Designing a minibinder against a NadR/Ttd14 AAA domain protein

How can a small helical protein grip a surface where oily and charged groups lie side by side? This site on the NadR/Ttd14 AAA domain-containing protein from a Flavobacteriales bacterium mixes aromatic and aliphatic side chains, which favor burial, with arginines and carboxylates, which need water or a polar partner.

The target sequence: MEKFVITGAPGTGKTSIINHLKTKGYNCVDEISREIISEQIASDGEILPWKNLSAFSERVFKLRESQLINSKNTLIFFDRGIVDIDAYMKLDRLEIPKHLEESIKKNRYNTEVFYTPIWKEIYINDEERKESIEQAKQIEKKILSSYTLYDYQLIKVPKGNVEERANFILSHIKKNRNIAIN

The starting binder, 69 residues long: MTAKEEFKGITLFVMMNLEELFMNEKFHKTLKKLQKKMREAKNEEEEKKVFEEFQKFQQESWKEFEKSQ

Modelled complex:
Amino acid sequence: MEKFVITGAPGTGKTSIINHLKTKGYNCVDEISREIISEQIASDGEILPWKNLSAFSERVFKLRESQLINSKNTLIFFDRGIVDIDAYMKLDRLEIPKHLEESIKKNRYNTEVFYTPIWKEIYINDEERKESIEQAKQIEKKILSSYTLYDYQLIKVPKGNVEERANFILSHIKKNRNIAIN
Amino acid sequence: MTAKEEFKGITLFVMMNLEELFMNEKFHKTLKKLQKKMREAKNEEEEKKVFEEFQKFQQESWKEFEKSQ
Repeated sequence: MEKFVITGAPGTGKTSIINHLKTKGYNCVDEISREIISEQIASDGEILPWKNLSAFSERVFKLRESQLINSKNTLIFFDRGIVDIDAYMKLDRLEIPKHLEESIKKNRYNTEVFYTPIWKEIYINDEERKESIEQAKQIEKKILSSYTLYDYQLIKVPKGNVEERANFILSHIKKNRNIAIN
Repeated sequence: MTAKEEFKGITLFVMMNLEELFMNEKFHKTLKKLQKKMREAKNEEEEKKVFEEFQKFQQESWKEFEKSQ
């Protein structure tokens, strides 16, 4: 299985790692919430997070599910996965719909999931954002819990610059899966 | 879901999935004011009023943020 999720709480450098992998020529699937919001606003749609978070979450899930199902069996990095949706539904104290739970069990990424951990230094220089670090910790806990619940193995990406972190991921994959990485 | 709970859930969603908007200083300052209003709301009617203000704020902030990109 060559479909790897990279996840993590906000502010942990996940997107920078994904962008770096793209510049190296790797296939990556971006986060899609922004495109869905823009599409809905352009069409005067009502499926927006601040108007109907449940319907929006379902829309994101279906697109993520399609990306997973329709992707080739080649090395691909996903900027978050369908399991992240389980995590934030639980943060919102919602029960995950049964069809989403069944899809998560059926449609699998590689068992090894990389995550970018929270670093205290991310929020230290902004006293007005102290509440944000506590929210980021709550998000991280739920993400890790959700991936563990669905039998994924979480691999912590160590602290470092974006190149060091990307190389850690690539080296880990090469060592464990004998995948040609150019 | 209560208005207070919906406010919290949408805020966590924005933080998790729309990080660049969440980190925008103008957005953050207004969000802090609304969070304070929600904490100080004394009943469900006041909570709903703050939540409606929040929904309008989110829509306007997204449009403004998109234009600046």

Every structure and binding outcome here is computed rather than measured. Each trial mutates the working design, meaning the best binder so far, and is compared with it.

Trial 1. Problem: If Asn24→Trp + Glu25→Asn were made, would predicted binding suffer? Solution: Yes, severely. Binder Asn24 only grazes target Arg129, while Glu25 forms a salt bridge with that arginine despite lying near the target's acidic Asp126 and Glu128. Removing the charge or adding a bulky ring could be responsible, but the variant has no reliable modelled placement to inspect. Neither mutation is kept.

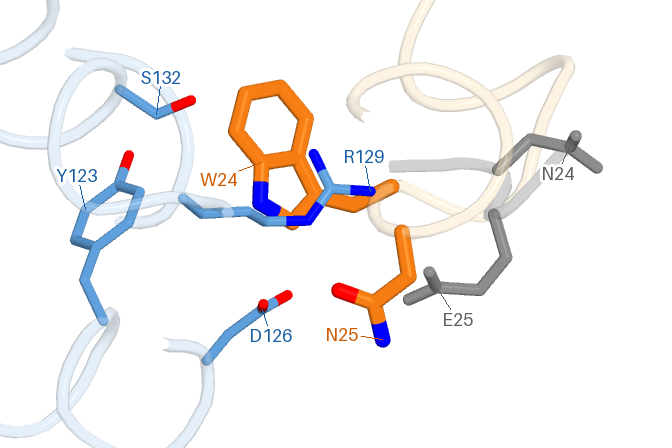
Asn24→Trp + Glu25→Asn laid onto the earlier pose, with old side chains gray, new ones orange, and target residues including Asp126 and Arg129 blue. Here and below, any dashes link polar atoms that lie close in one sampled model; the text counts only contacts that most of the models share.

Trial 2. Problem: How does Phe13→Leu + Asn24→Asp affect the bound state? Solution: The modelled complex is destabilised, so the pair is dropped. In the binder's first helix, Leu13 meets the same target residues as phenylalanine: Pro49, Leu53, Phe56 and Tyr88. Loop position 24 stays peripheral. The contacts do not explain the loss, though leucine may fill this aromatic pocket less well.

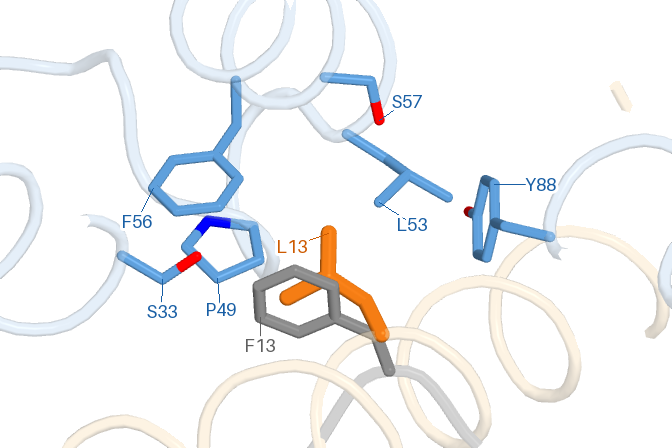
Phe13→Leu beside target Pro49, Leu53, Phe56 and Tyr88.

Trial 3. Problem: Does Phe13→Ile + Asn17→Gly improve binding? Solution: No, predicted binding is far worse, and the working design stands. Binder Ile13 loses steady contact with the pocket, the pose shifts, and Ile10 leaves target Pro49 and Trp50. Binder position 17 is marginal before and after, but glycine may loosen the helix, compounding the loss of the ring.

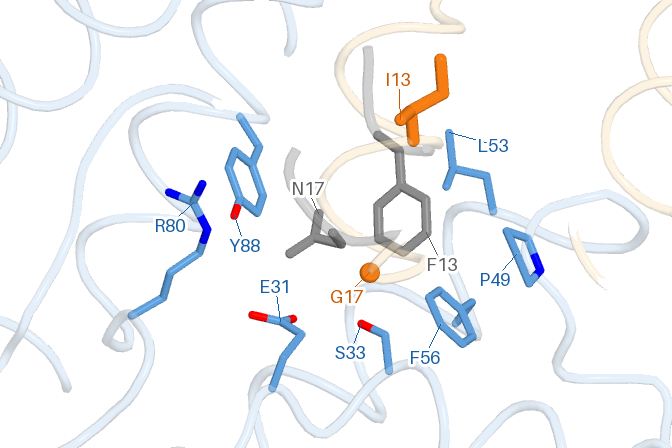
Phe13→Ile + Asn17→Gly with target Glu31, Ser33, Phe56 and Tyr88.

Trial 4. Problem: What happens to predicted affinity with Gln59→His + Phe65→Trp? Solution: It rises, and both mutations are kept. In the binder's fourth helix, His59 preserves the hydrogen bond and contact with target Trp50 and also reaches Ile41. Binder Trp65 rests against target Arg34, which phenylalanine only brushed. The added coverage apparently outweighs the loss of that arginine's salt bridges to binder Glu20 and Glu66.

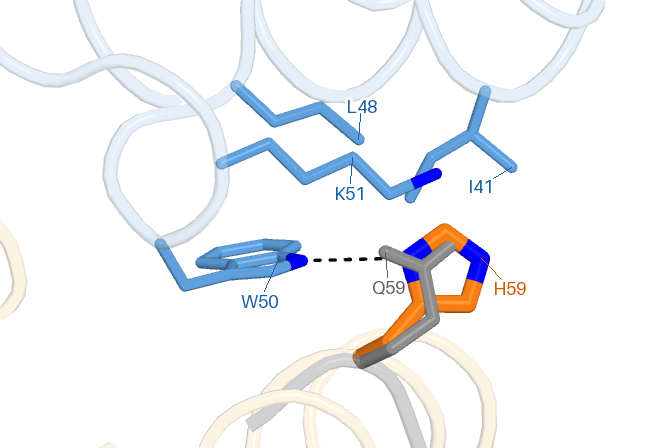
Gln59→His beside target Ile41 and Trp50.

Trial 5. Problem: Would binding suffer with Met15→Phe + His28→Gln? Solution: No, it is predicted to improve, and the pair joins the working design. Like methionine, Phe15 in the binder's first helix lies against target Pro10, Ser132, Gln135, Ala136 and Ile139. Binder Gln28 gives up histidine's hydrogen bond and packing with target Arg129. A rigid ring may fill the hollow better, although neither mutation is tested alone.

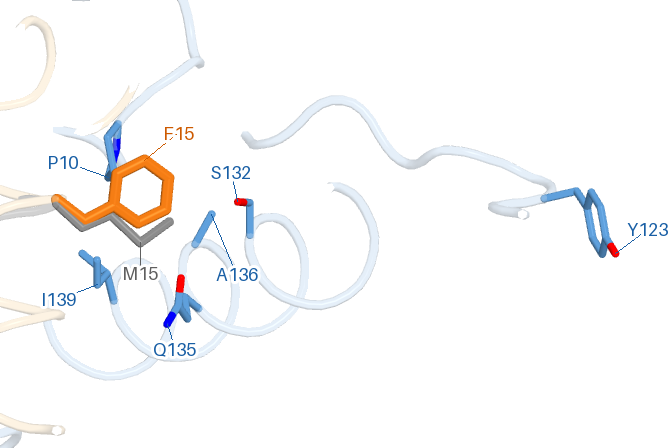
Met15→Phe among target Pro10, Ser132, Gln135 and Ile139.

Trial 6. Problem: How would you characterise the impact of Phe15→Val + Glu66→Gln? Solution: The modelled bound state is greatly destabilised, and both are discarded. Of the ring's partners, binder Val15 retains only target Gln135 and Ile139. Binder Gln66 still hydrogen-bonds to target Ser38, so valine's short reach is the likelier cause.

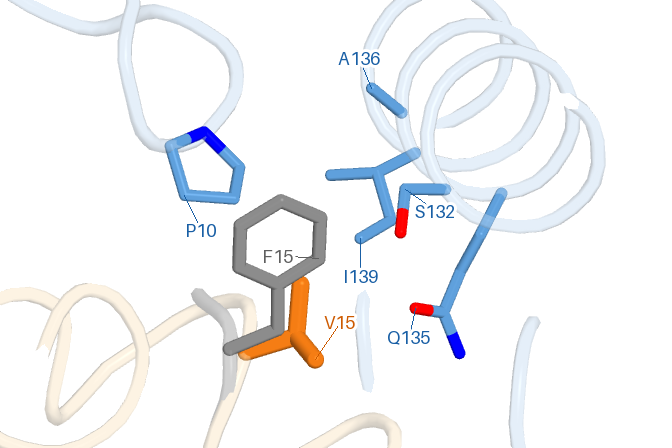
Phe15→Val with target Pro10, Gln135 and Ile139.

Trial 7. Problem: Does Phe15→Val + Phe22→Arg tighten binding? Solution: No, predicted binding is much weaker, so neither is kept. Binder Val15 now reaches only target Pro10 and Gln135. Binder Arg22, replacing a ring that made little contact, also leans on that proline. Valine recurring in large losses with different companions strengthens the inference that it underfills the hollow.

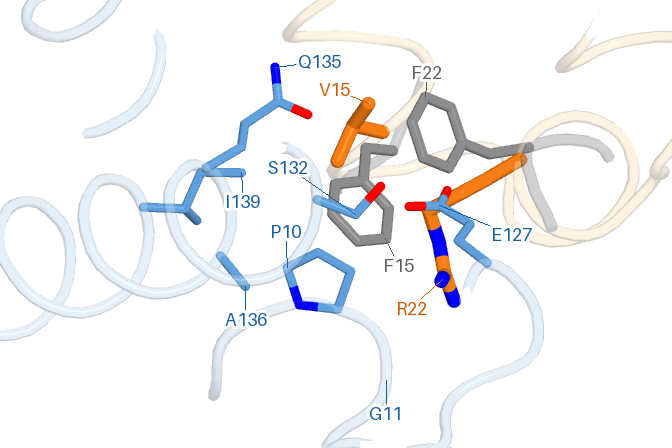
Phe15→Val + Phe22→Arg near target Pro10, Ser132 and Gln135.

Trial 8. Problem: How does predicted affinity change with Lys8→Arg + Ile10→Val + Gln58→Ala + Trp62→Phe? Solution: It rises, and all four are carried forward. Where lysine only skimmed target Gln138, binder Arg8 hydrogen-bonds to it and to the target's Leu91 backbone, despite approaching the like-charged Arg93. Binder Val10 adds target Pro49 to its Trp50 contact, and binder Ala58 stays against that tryptophan. Binder Phe62 retains target Arg34, Ile37, Ile41 and Trp50. The new hydrogen bonds may help, as may trimmer side chains, but the credit is inseparable.

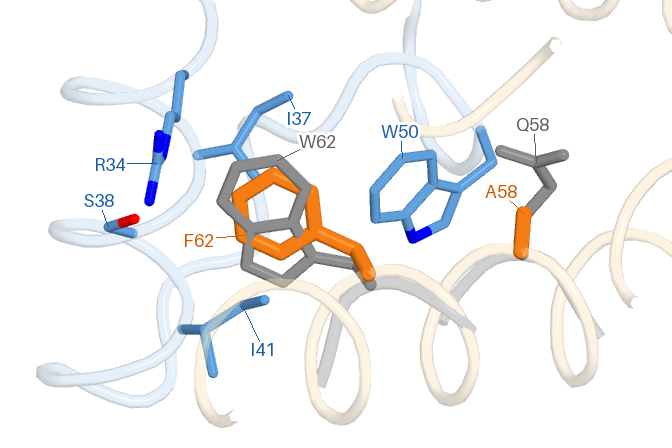
Trp62→Phe + Gln58→Ala beside target Arg34, Ile37, Ile41 and Trp50.

Trial 9. Problem: If Phe15→Arg + Asn17→Ser + Phe22→Tyr + Lys63→Ile were made, would binding suffer? Solution: No, it is predicted to hold about steady, and the working design stays. Binder Arg15 contacts target Pro10 and hydrogen-bonds to Ser132 and Gln135, suggesting that a long polar side chain can stand in for the ring. Binder Ser17 loses target Tyr88, binder Tyr22 remains marginal, and binder Ile63 meets target Ile41 as lysine did.

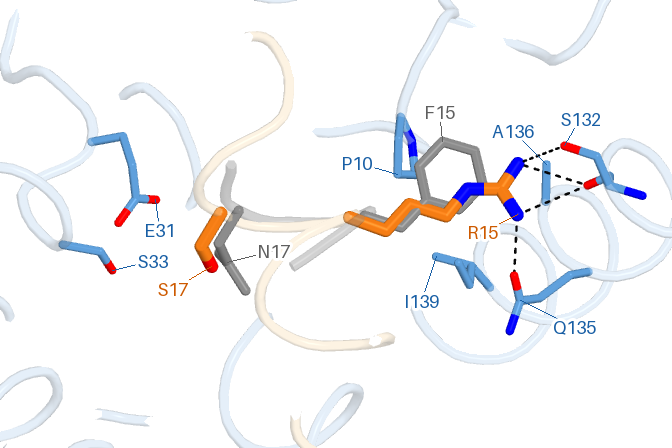
Phe15→Arg + Asn17→Ser with target Pro10, Ser33, Ser132 and Gln135.

Trial 10. Problem: What does His59→Leu + Glu66→Val do to the bound state? Solution: It is destabilised in the model, and the pair is dropped. Binder Leu59 still touches target Ile41 and Trp50, but its side chain cannot hydrogen-bond. Binder Val66 forfeits the salt bridge to target Arg34 and hydrogen bond to Ser38 that glutamate makes in the working design. Oily contact alone seems insufficient here.

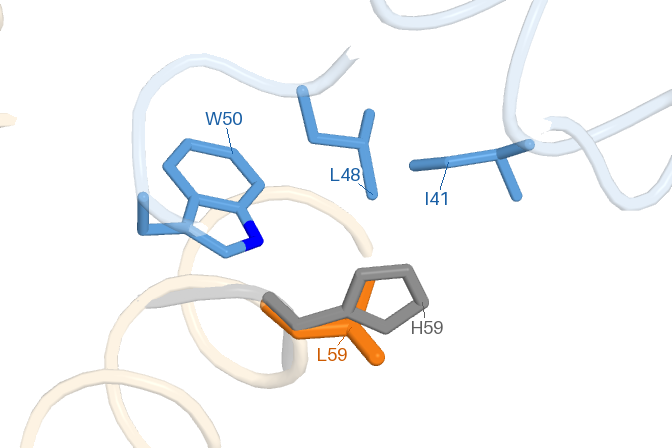
His59→Leu beside target Ile41, Leu48 and Trp50.

Trial 11. Problem: Does Phe15→Met + Glu19→Asp make the design bind better? Solution: No, it is predicted to bind worse, so neither is kept. Binder Met15 lacks the ring's contacts with target Ser132 and Ala136. In the binder's second helix, Asp19 stays against target Pro10 but loses the hydrogen bond to the Gly11 backbone, plausibly because it is one carbon shorter. Either loss could matter.

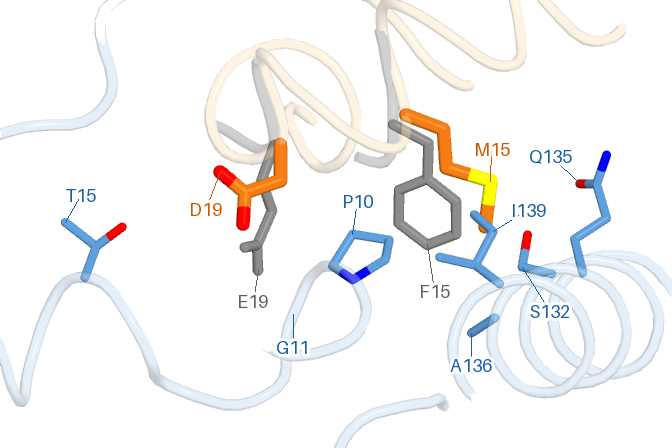
Phe15→Met + Glu19→Asp near target Pro10, Gly11, Ser132 and Ala136.

Trial 12. Problem: What change in predicted affinity follows Asn17→Ser + Phe22→Tyr? Solution: It holds roughly steady, and the pair is not adopted. Binder Ser17 eases away from target Tyr88, while binder Tyr22 gains a hydrogen bond to target Gln135. These effects may be small or may cancel.

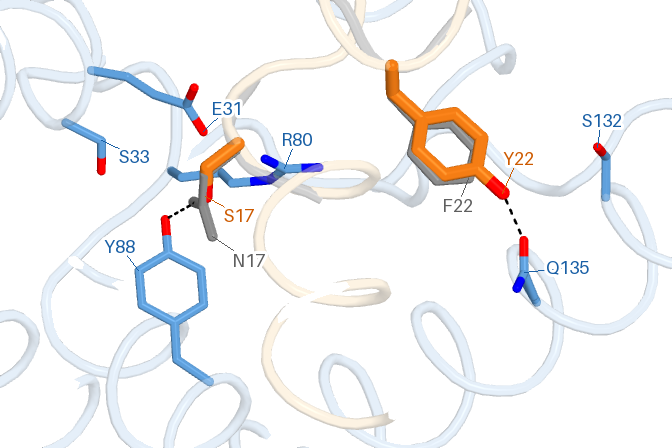
Asn17→Ser + Phe22→Tyr with target Ser33, Tyr88 and Gln135.

Trial 13. Problem: Would Met1→Ser + Glu5→Asp harm binding? Solution: No, predicted binding stays about level, leaving the working design unchanged. The binder's first residue lets go of target Asp92 and Leu94, while binder Asp5 turns a glancing contact with target Arg93 into a salt bridge. This end of the chain appears tolerant.

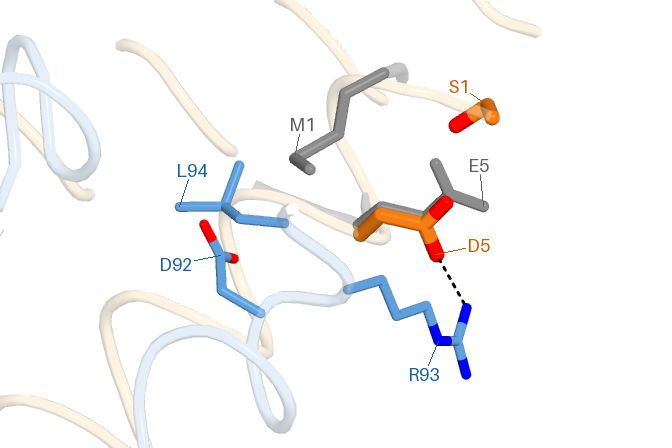
Met1→Ser + Glu5→Asp near target Asp92, Arg93 and Leu94.

Trial 14. Problem: How does the bound state respond to Arg8→Val + Gln55→Asp? Solution: It is predicted to be destabilised, and both are set aside. Binder Val8 loses arginine's hydrogen bonds and finds no lasting partner. Binder Asp55 trades packing and a hydrogen bond to the backbone of target Trp50 for a salt bridge with target Lys51, and binder His59 loses its bond to Trp50 too. The new charge pair apparently cannot repay these losses.

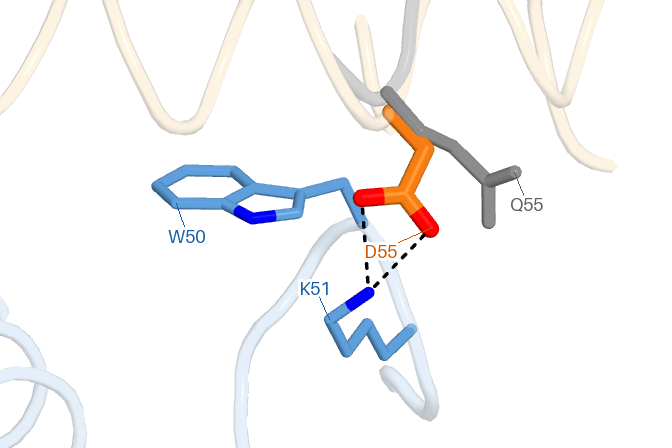
Gln55→Asp beside target Trp50 and Lys51.

Trial 15. Problem: Does Gly9→His + Phe15→Asn + Asn17→Arg + Trp65→Lys strengthen binding? Solution: No, predicted binding is far worse, and none is kept. Binder His9 gains a hydrogen bond to target Asp92. Binder Arg17 exchanges target Tyr88 for a salt bridge with Glu31, but lies near the target's positive Arg80. Meanwhile binder Asn15 scarcely reaches its hollow, and Lys65 loses target Arg34. Removing both rings probably costs more than the polar contacts return.

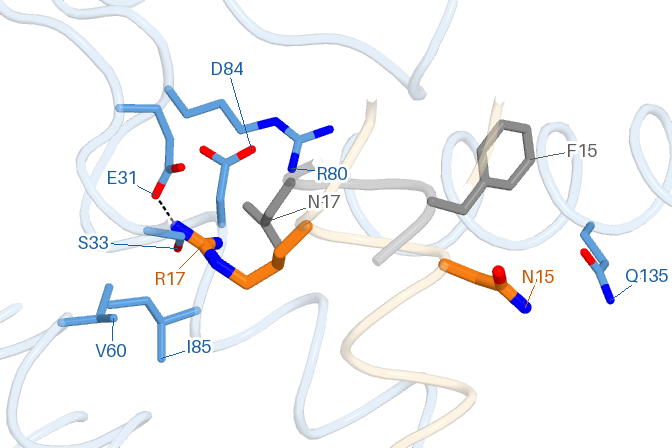
Asn17→Arg + Phe15→Asn with target Glu31, Arg80 and Gln135.

The best design overall comes from trial 8. It carries Lys8→Arg + Ile10→Val + Met15→Phe + His28→Gln + Gln58→Ala + Gln59→His + Trp62→Phe + Phe65→Trp, has a confidently modelled interface, and is predicted to bind far better than the start.

Its sequence: MTAKEEFRGVTLFVFMNLEELFMNEKFQKTLKKLQKKMREAKNEEEEKKVFEEFQKFAHESFKEWEKSQ

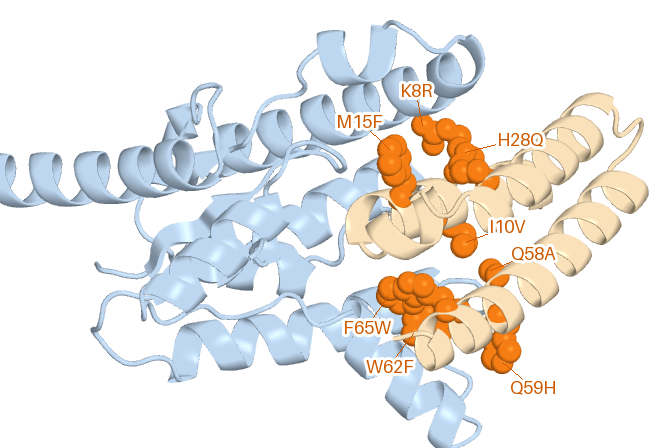
The final complex, with the target pale blue, the binder pale orange and side chains that differ from the start as orange spheres.

What, then, does this target want? On the binder's first helix, the predictions favor an aromatic ring at position 13, facing target Phe56 and Tyr88, and a large side chain at 15, between target Pro10 and Gln135. Phenylalanine serves at both, and arginine appears tolerated at 15. They also favor long hydrogen-bonding side chains, as in binder Arg8 and Glu19. Binder Met16 sits against target Arg80, Tyr88 and Ile139, though no trial varies it.

On the fourth helix, the predictions favor covering target Trp50, Ile41 and Arg34 with the rings of binder His59, Phe62 and Trp65, while retaining the polar links of binder Gln55 and Glu66. Binder positions 1, 5, 17 and 22 accept some substitution.

Because the mutations come in groups, each preference is an inference. With that caution, the predictions argue against leucine or isoleucine at binder position 13, short side chains at 15, tryptophan at 24 combined with loss of the charge at 25, and replacing hydrogen-bonding side chains with purely oily ones.